# Nanobody swaps at the surface of an Anoxybacillus aldolase

The target is the bifunctional 4-hydroxy-2-oxoglutarate aldolase/2-dehydro-3-deoxy-phosphogluconate aldolase from Anoxybacillus.

Target sequence: MDLFEFIRSITIVPVIRGATVDNIIPIGLALQQGGIPIMEITMETREALYALEKAVLELEGMVVGAGTVIDSETAQRVIEAEAQFVVSPSFSVDVIQIAKKRKIFSVAGGLTPTEIVAAFQCGADMIKVFPASTFGPKYIQQIKEPLPHIPLMG

Starting nanobody, numbered sequentially: QVKLEESGGGSVQAGGSLRLSCAASGHTDSYFAMGWFRQVPGKEREGVARIKLSSGSTWYADSVRDRFTISQDNAKNTVYLQMNSLKLEDTAIYYCTLKKRYGKYNVDNENVWGQGTQVTVSS

Predicted complex (target, then binder):
């Protein structure tokens, strides 16, 4: 099963803010016990990168990705830590292209059709519509009608 | 296609030492870490130690952290587990593993497992 089909098959990708080397394994195990074998660790702190590397190395059967990847340096570091996917909160050409070159699944943020198309054309594997809650689920459906080939998530 | 050759197991008295080795052969490009799990009959396998091949970063289970050391010889695609101050509870079958790199085309963790080597610690 490829990562795209896997992400589409699950309802929720938990976002872990404030990950530490001490807390990430218990968090990951609890998610797995709850039937959620995926998580996104935000790169808000220096320690989050170490927590990411630890999670990838230690957890079996867990899909671990990096969130809040906003620049090329962070993208390189999380890919070197063996993150399975990278999530940027906005459209970043550098992040998308590094992920594409390294064959890592990329999720780019986008709100408008212009941003969504630009990110997809740049090479993003999926676009996270953000902020989705402000406009509701009908907004995503309306975007999908003229753009059915672009994978979206909310 | 990828094979693991394990060696170094055996019997030792408590407090003694053993050194396990595991050599990988074949197409290893899609793997990023090597290490050991162990299993006591009738119990689940548990991770013992792992090393990231590109950086040398290590992980240890809490039960072995100050007693076991994992290391690598990059030229030989071989990792070693130095087991010191062995205890009765370290008795188990030790399995070498080669951990697959996650990518967008493979979410199933298809690790390679060795045949296992018995480590027996006696009083």
């Amino acid at each position: 099963m490829d990562l795209f089909e896997f992400i589409r098959s699950i309802t929720i990708v938990p976002v872990i803010r404030g990950a530490t080397v001490d807390n990430i394994i218990p968090i990951g195990l609890a998610l797995q016990q709850g039937g959620i074998p995926i998580m996104e660790i935000t790169m808000e702190t220096r320690e989050a990168l170490y927590a990411l590397e630890k999670a990838v190395l230690e957890l079996e059967g867990m899909v671990v990705g990096a969130g809040t990847v906003i620049d090329s340096e962070t993208a390189q570091r999380v890919i070197e830590a063996e993150a399975q996917f990278v999530v940027s909160p906005s459209f970043s050409v550098d992040v998308i292209q590094i992920a594409k070159k390294r064959k890592i699944f990329s999720v780019a943020g986008g709100l408008t059709p212009t941003e969504i198309v630009a990110a997809f054309q740049c090479g993003a594997d999926m676009i996270k519509v953000f902020p989705a809650s402000t406009f509701g689920p009908k907004y995503i459906q309306q975007i999908k009608e003229p753009l059915p080939h672009i994978p979206l998530m909310g | 296609q990828v094979k693991l050759e394990e060696s170094g197991g055996g019997s030792v008295q408590a407090g003694g030492s053993l050194r396990l080795s595991c050599a990988a052969s074949g197409h290893t490009d899609s793997y990023f870490a090597m290490g050991w799990f162990r299993q006591v009959p009738g119990k689940e396998r548990e991770g013992v130690a792992r090393i990231k091949l590109s950086s040398g970063s290590t992980w240890y289970a809490d039960s072995v952290r100050d007693r076991f050391t994992i290391s690598q010889d990059n030229a030989k695609n071989t990792v070693y587990l130095q087991m010191n101050s062995l205890k009765l509870e370290d008795t188990a079958i030790y399995y070498c593993t080669l951990k697959k790199r996650y990518g967008k085309y493979n979410v199933d963790n298809e690790n390679v497992w060795g045949q296992g080597t018995q480590v027996t610690v006696s009083s």

All structures, and every gain, loss or neutral effect described here, are computed rather than measured.

## The loops around target E82 and E53

The first design, R101K in CDR3, ranks lower than the starting nanobody, which remains the current lead. Binder R101 lies against target E82 and forms a salt bridge with it, whereas lysine hardly reaches that residue. Positive charge alone seems insufficient without arginine's longer reach and broad guanidinium group.

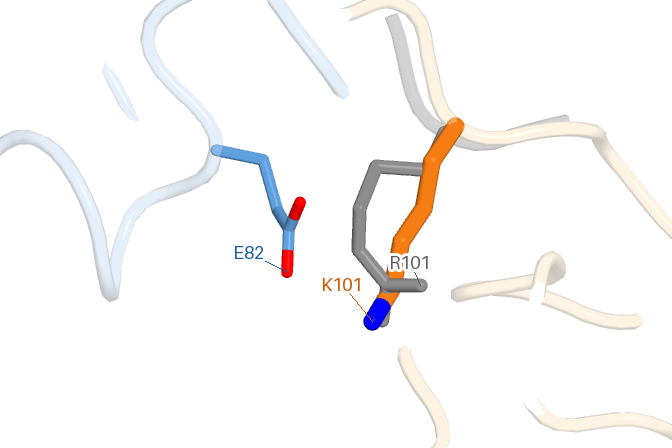
R101K beside target E82, with the old side chain in gray, the new one in orange and the target residue in blue. Throughout, dashed lines are the polar contacts of just the one model drawn; the text counts only contacts that most of the models share.

Combining F32V in CDR1 with R101K scores far below the current lead. Binder F32 normally rests on target V56 and E82, but this design cannot be placed reliably on the target. Since R101K alone costs less, shrinking the aromatic ring to valine probably adds to the loss.

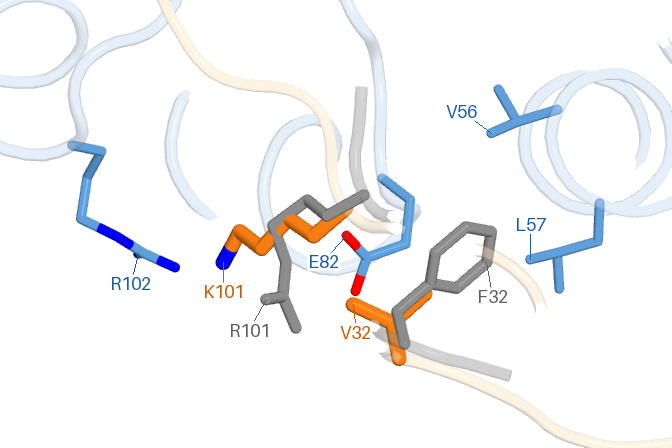
F32V and R101K with target V56, L57, E82 and R102.

S55F in CDR2 is computed to be strongly unfavorable. The serine only grazes target E53, and the phenylalanine design has no dependable modelled arrangement. A bulky nonpolar ring may fit poorly beside this acidic patch.

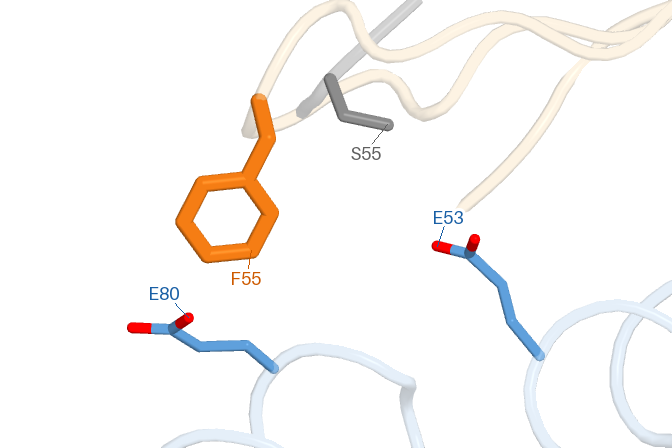
S55F with target E53 and E80.

## Target E53 to E60 and the N-terminus

The design pairing S57V in CDR2 with N111R in CDR3 ranks higher, and both swaps enter the current lead. Valine turns a glancing contact with target E53 into close packing. Arginine forms a salt bridge with target E60, which asparagine only brushed, while binder K99 loses its own bridge to that glutamate. Either swap could account for the gain.

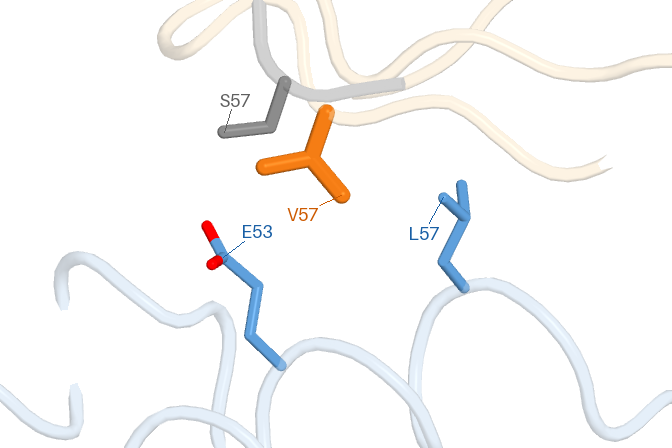
S57V with target E53 and L57.

With F32Y in CDR1 and V107I in CDR3, predicted binding is reduced. Tyrosine keeps the ring's contacts with target V56 and E82 and adds a hydrogen bond to the V56 backbone. Isoleucine sits against target L3, as valine does. These contacts do not explain the decline, and neither swap is kept.

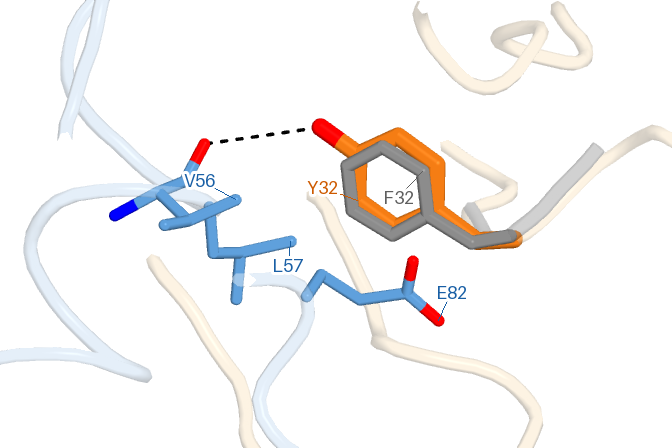
F32Y with target V56, L57 and E82.

Y105L in CDR3 leaves predicted binding essentially unchanged and is not adopted. The tyrosine has no persistent target contact, and leucine only skims target M1 and L3. Elsewhere, binder W59 loses its packing against target L57. The ring at binder position 105 appears to contribute little at this stage.

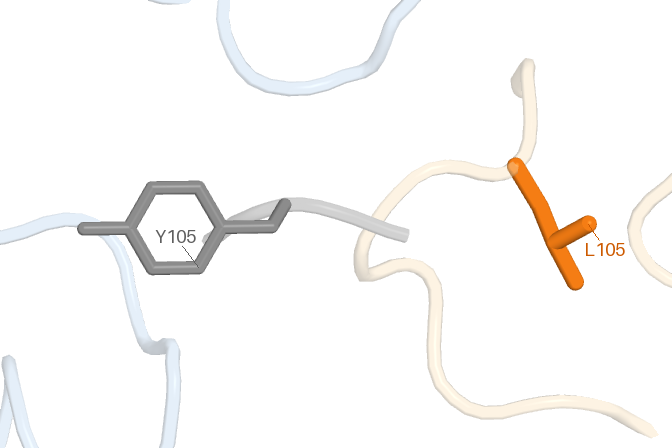
Y105L, with the old binder laid onto the new pose and no target residue near enough to draw.

R50L in CDR2 ranks far lower than the current lead. Binder R50 donates hydrogen bonds to the backbone of target L57 and E58, lies along L57 and E60, and forms a salt bridge with E60. Leucine retains only the nonpolar contact with L57. New packing of binder V107 against target D2, and of binder R111 against target E60, apparently cannot replace the lost polar network.

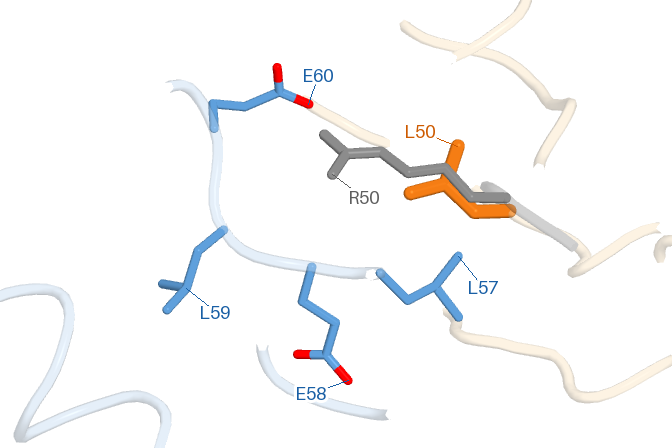
R50L with target L57, E58, L59 and E60.

Together, F32Y in CDR1 and R111K in CDR3 are computed to be highly unfavorable. Tyrosine still rests on target V56 and E82, and lysine preserves the salt bridge with target E60, so the contacts offer no clear cause. Both designs containing F32Y score below the current lead, which casts suspicion on the added hydroxyl, although neither isolates it.

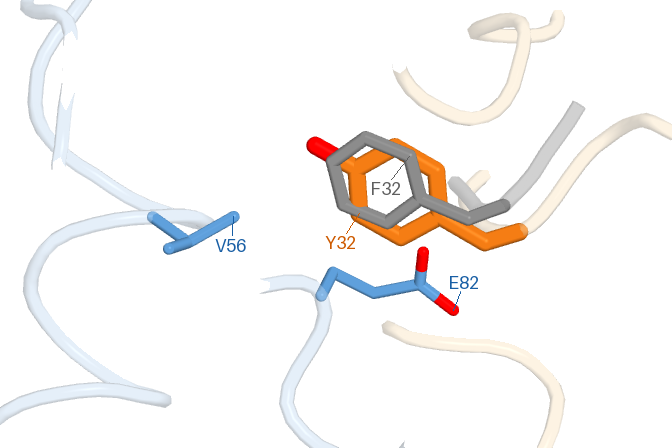
F32Y with target V56 and E82.

A design carrying V57I in CDR2 and Y105G in CDR3 scores below the current lead. Isoleucine maintains valine's packing against target E53. Glycine makes only marginal contact with target D2, L3 and F4, replacing a tyrosine with no steady partner. Since leucine is tolerated at position 105, glycine's flexibility is a possible cause, but its effect cannot be separated from that of V57I.

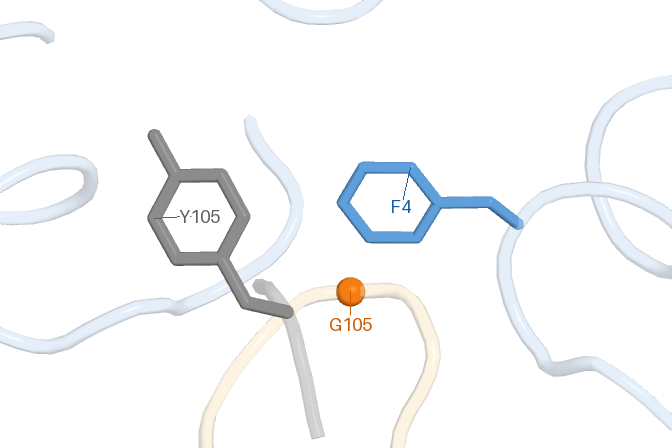
Y105G near target F4, with the old binder laid onto the new pose.

## CDR3 and CDR1 near the target's helix ends

Predicted binding is sharply reduced by R101Y in CDR3. The swap removes the charge that pairs with target E82, and no reliable complex emerges. Taken with the lysine result, this suggests that the position needs both the charge and the shape of arginine.

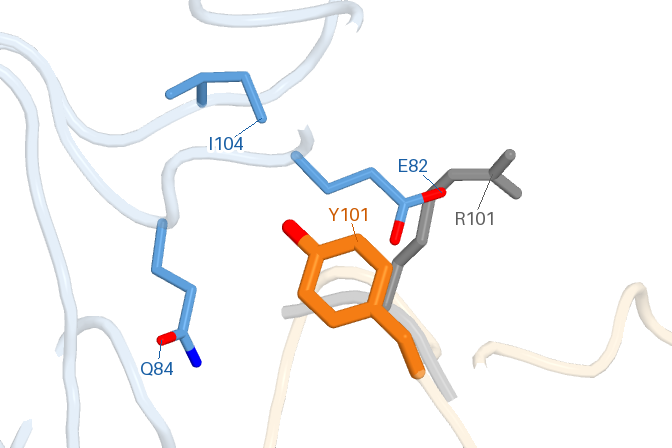
R101Y with target E82, Q84 and I104.

K99R in CDR3 is computed to be favorable and joins the current lead. The lysine has only faint contacts with target V56, L59 and E60, whereas arginine forms hydrogen bonds with the backbone of target V56 and L57. Carbonyl oxygens at the end of a helix often lack partners within it, and guanidinium, with its several donors, plausibly suits them.

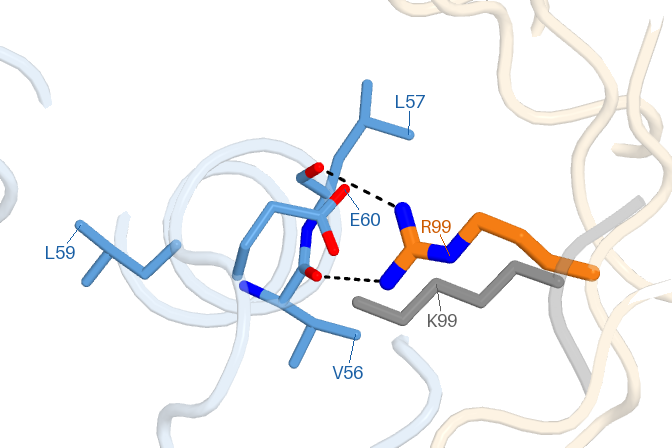
K99R with target V56, L57, L59 and E60.

S30G in CDR1 ranks about level with the current lead and is not carried forward. Neither serine nor glycine engages the target consistently, which fits a neutral result. Binder K104 gains contact with target I104, without evident benefit.

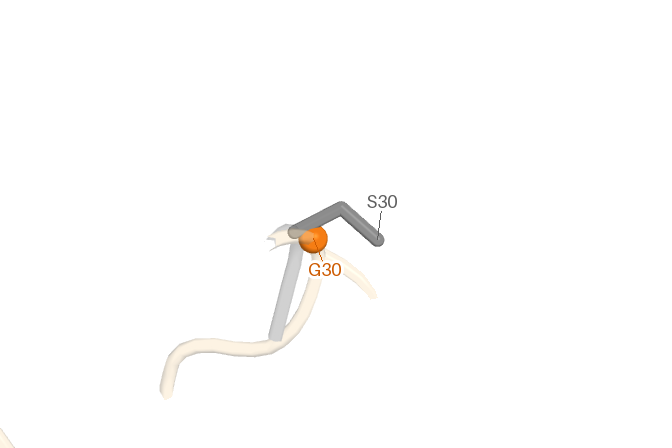
S30G, with no target residue close enough to show.

## CDR2 beside target L57

The T58P design, altered in CDR2, ranks lower. Both threonine and proline make only light contact with target L57, but hydrogen bonds disappear elsewhere: between binder S55 and target E53, and between the backbones of binder V107 and target M1. Proline's constrained backbone may shift how the nanobody sits.

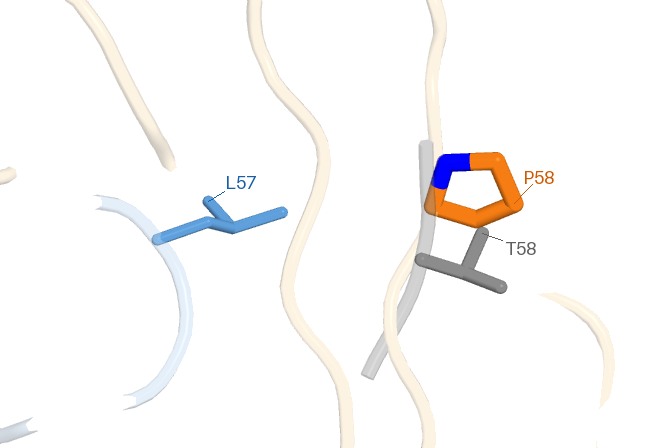
T58P with target L57.

R50Y, also in CDR2, scores far below the current lead. The design cannot be positioned with confidence, so tyrosine's contacts are unknown. As with leucine, the likely cost is the loss of arginine's combined bonding to the backbone of target L57 and E58 and the carboxylate of target E60.

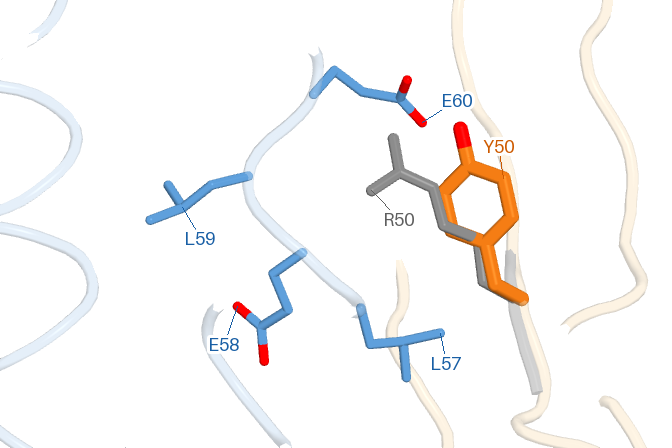
R50Y with target L57, E58, L59 and E60, the variant laid onto the earlier design's pose.

## CDR3 beside target K103

With G103T in CDR3, predicted binding is greatly improved, and the design becomes the current lead. Glycine has no stable target contact, whereas threonine settles against target K103. Neighboring binder K104 gains a backbone hydrogen bond with target L3 and packing against target I104, suggesting that threonine steadies the loop in a useful shape. The gain comes although binder R101 approaches the like-charged target R102, and binder Y105 and V107 lose contact with target D2 and V63, respectively.

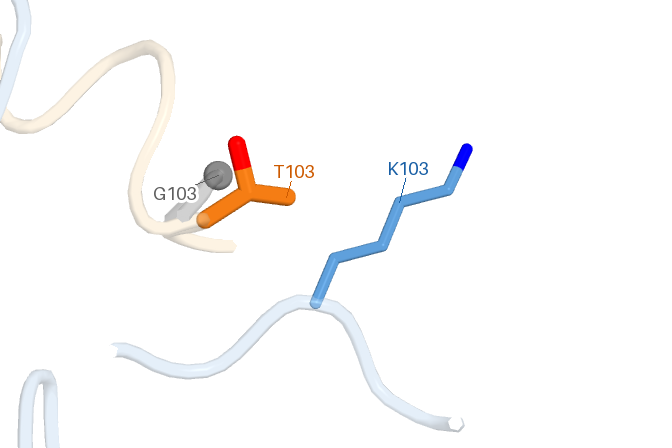
G103T with target K103.

## The whole interface

The best design carries S57V, K99R, G103T and N111R. It ranks far higher than the starting nanobody, and its interface is predicted with confidence.

Final sequence: QVKLEESGGGSVQAGGSLRLSCAASGHTDSYFAMGWFRQVPGKEREGVARIKLSSGVTWYADSVRDRFTISQDNAKNTVYLQMNSLKLEDTAIYYCTLRKRYTKYNVDNERVWGQGTQVTVSS

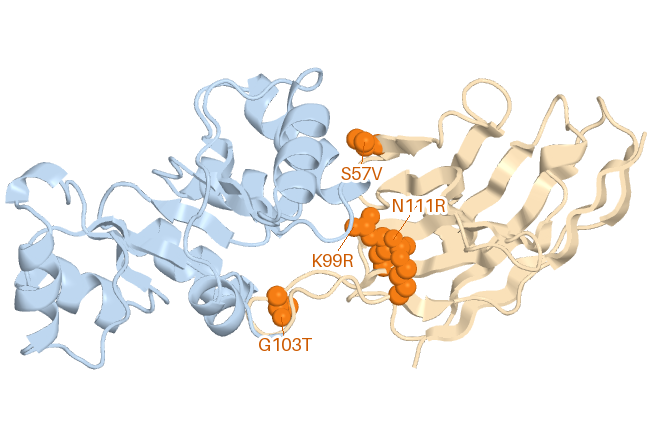
The final complex, with the target in pale blue, the binder in pale orange and side chains that differ from the start as orange spheres.

The predictions favor a binder that meets this largely acidic surface with well-placed basic side chains. Arginine is preferred at binder positions 50 and 99, which bond to the target backbone from V56 to E58, and at 101, opposite target E82. Binder R50 and R111 both pair with target E60, although R111 is favored only jointly with V57, the small nonpolar residue against target E53. Binder K52 and K104 form salt bridges with target E53 and D125, respectively, but are untested by swaps.

Around these charges, the predictions favor phenylalanine at binder position 32, over target V56 and E82, and threonine rather than glycine at binder position 103. S30G and Y105L make little difference where tested. The computed results argue against replacing R50 or R101, placing a bulky ring at 55 or introducing proline at 58. They also urge caution with seemingly conservative swaps: arginine outranks lysine at both 99 and 101, despite carrying the same charge.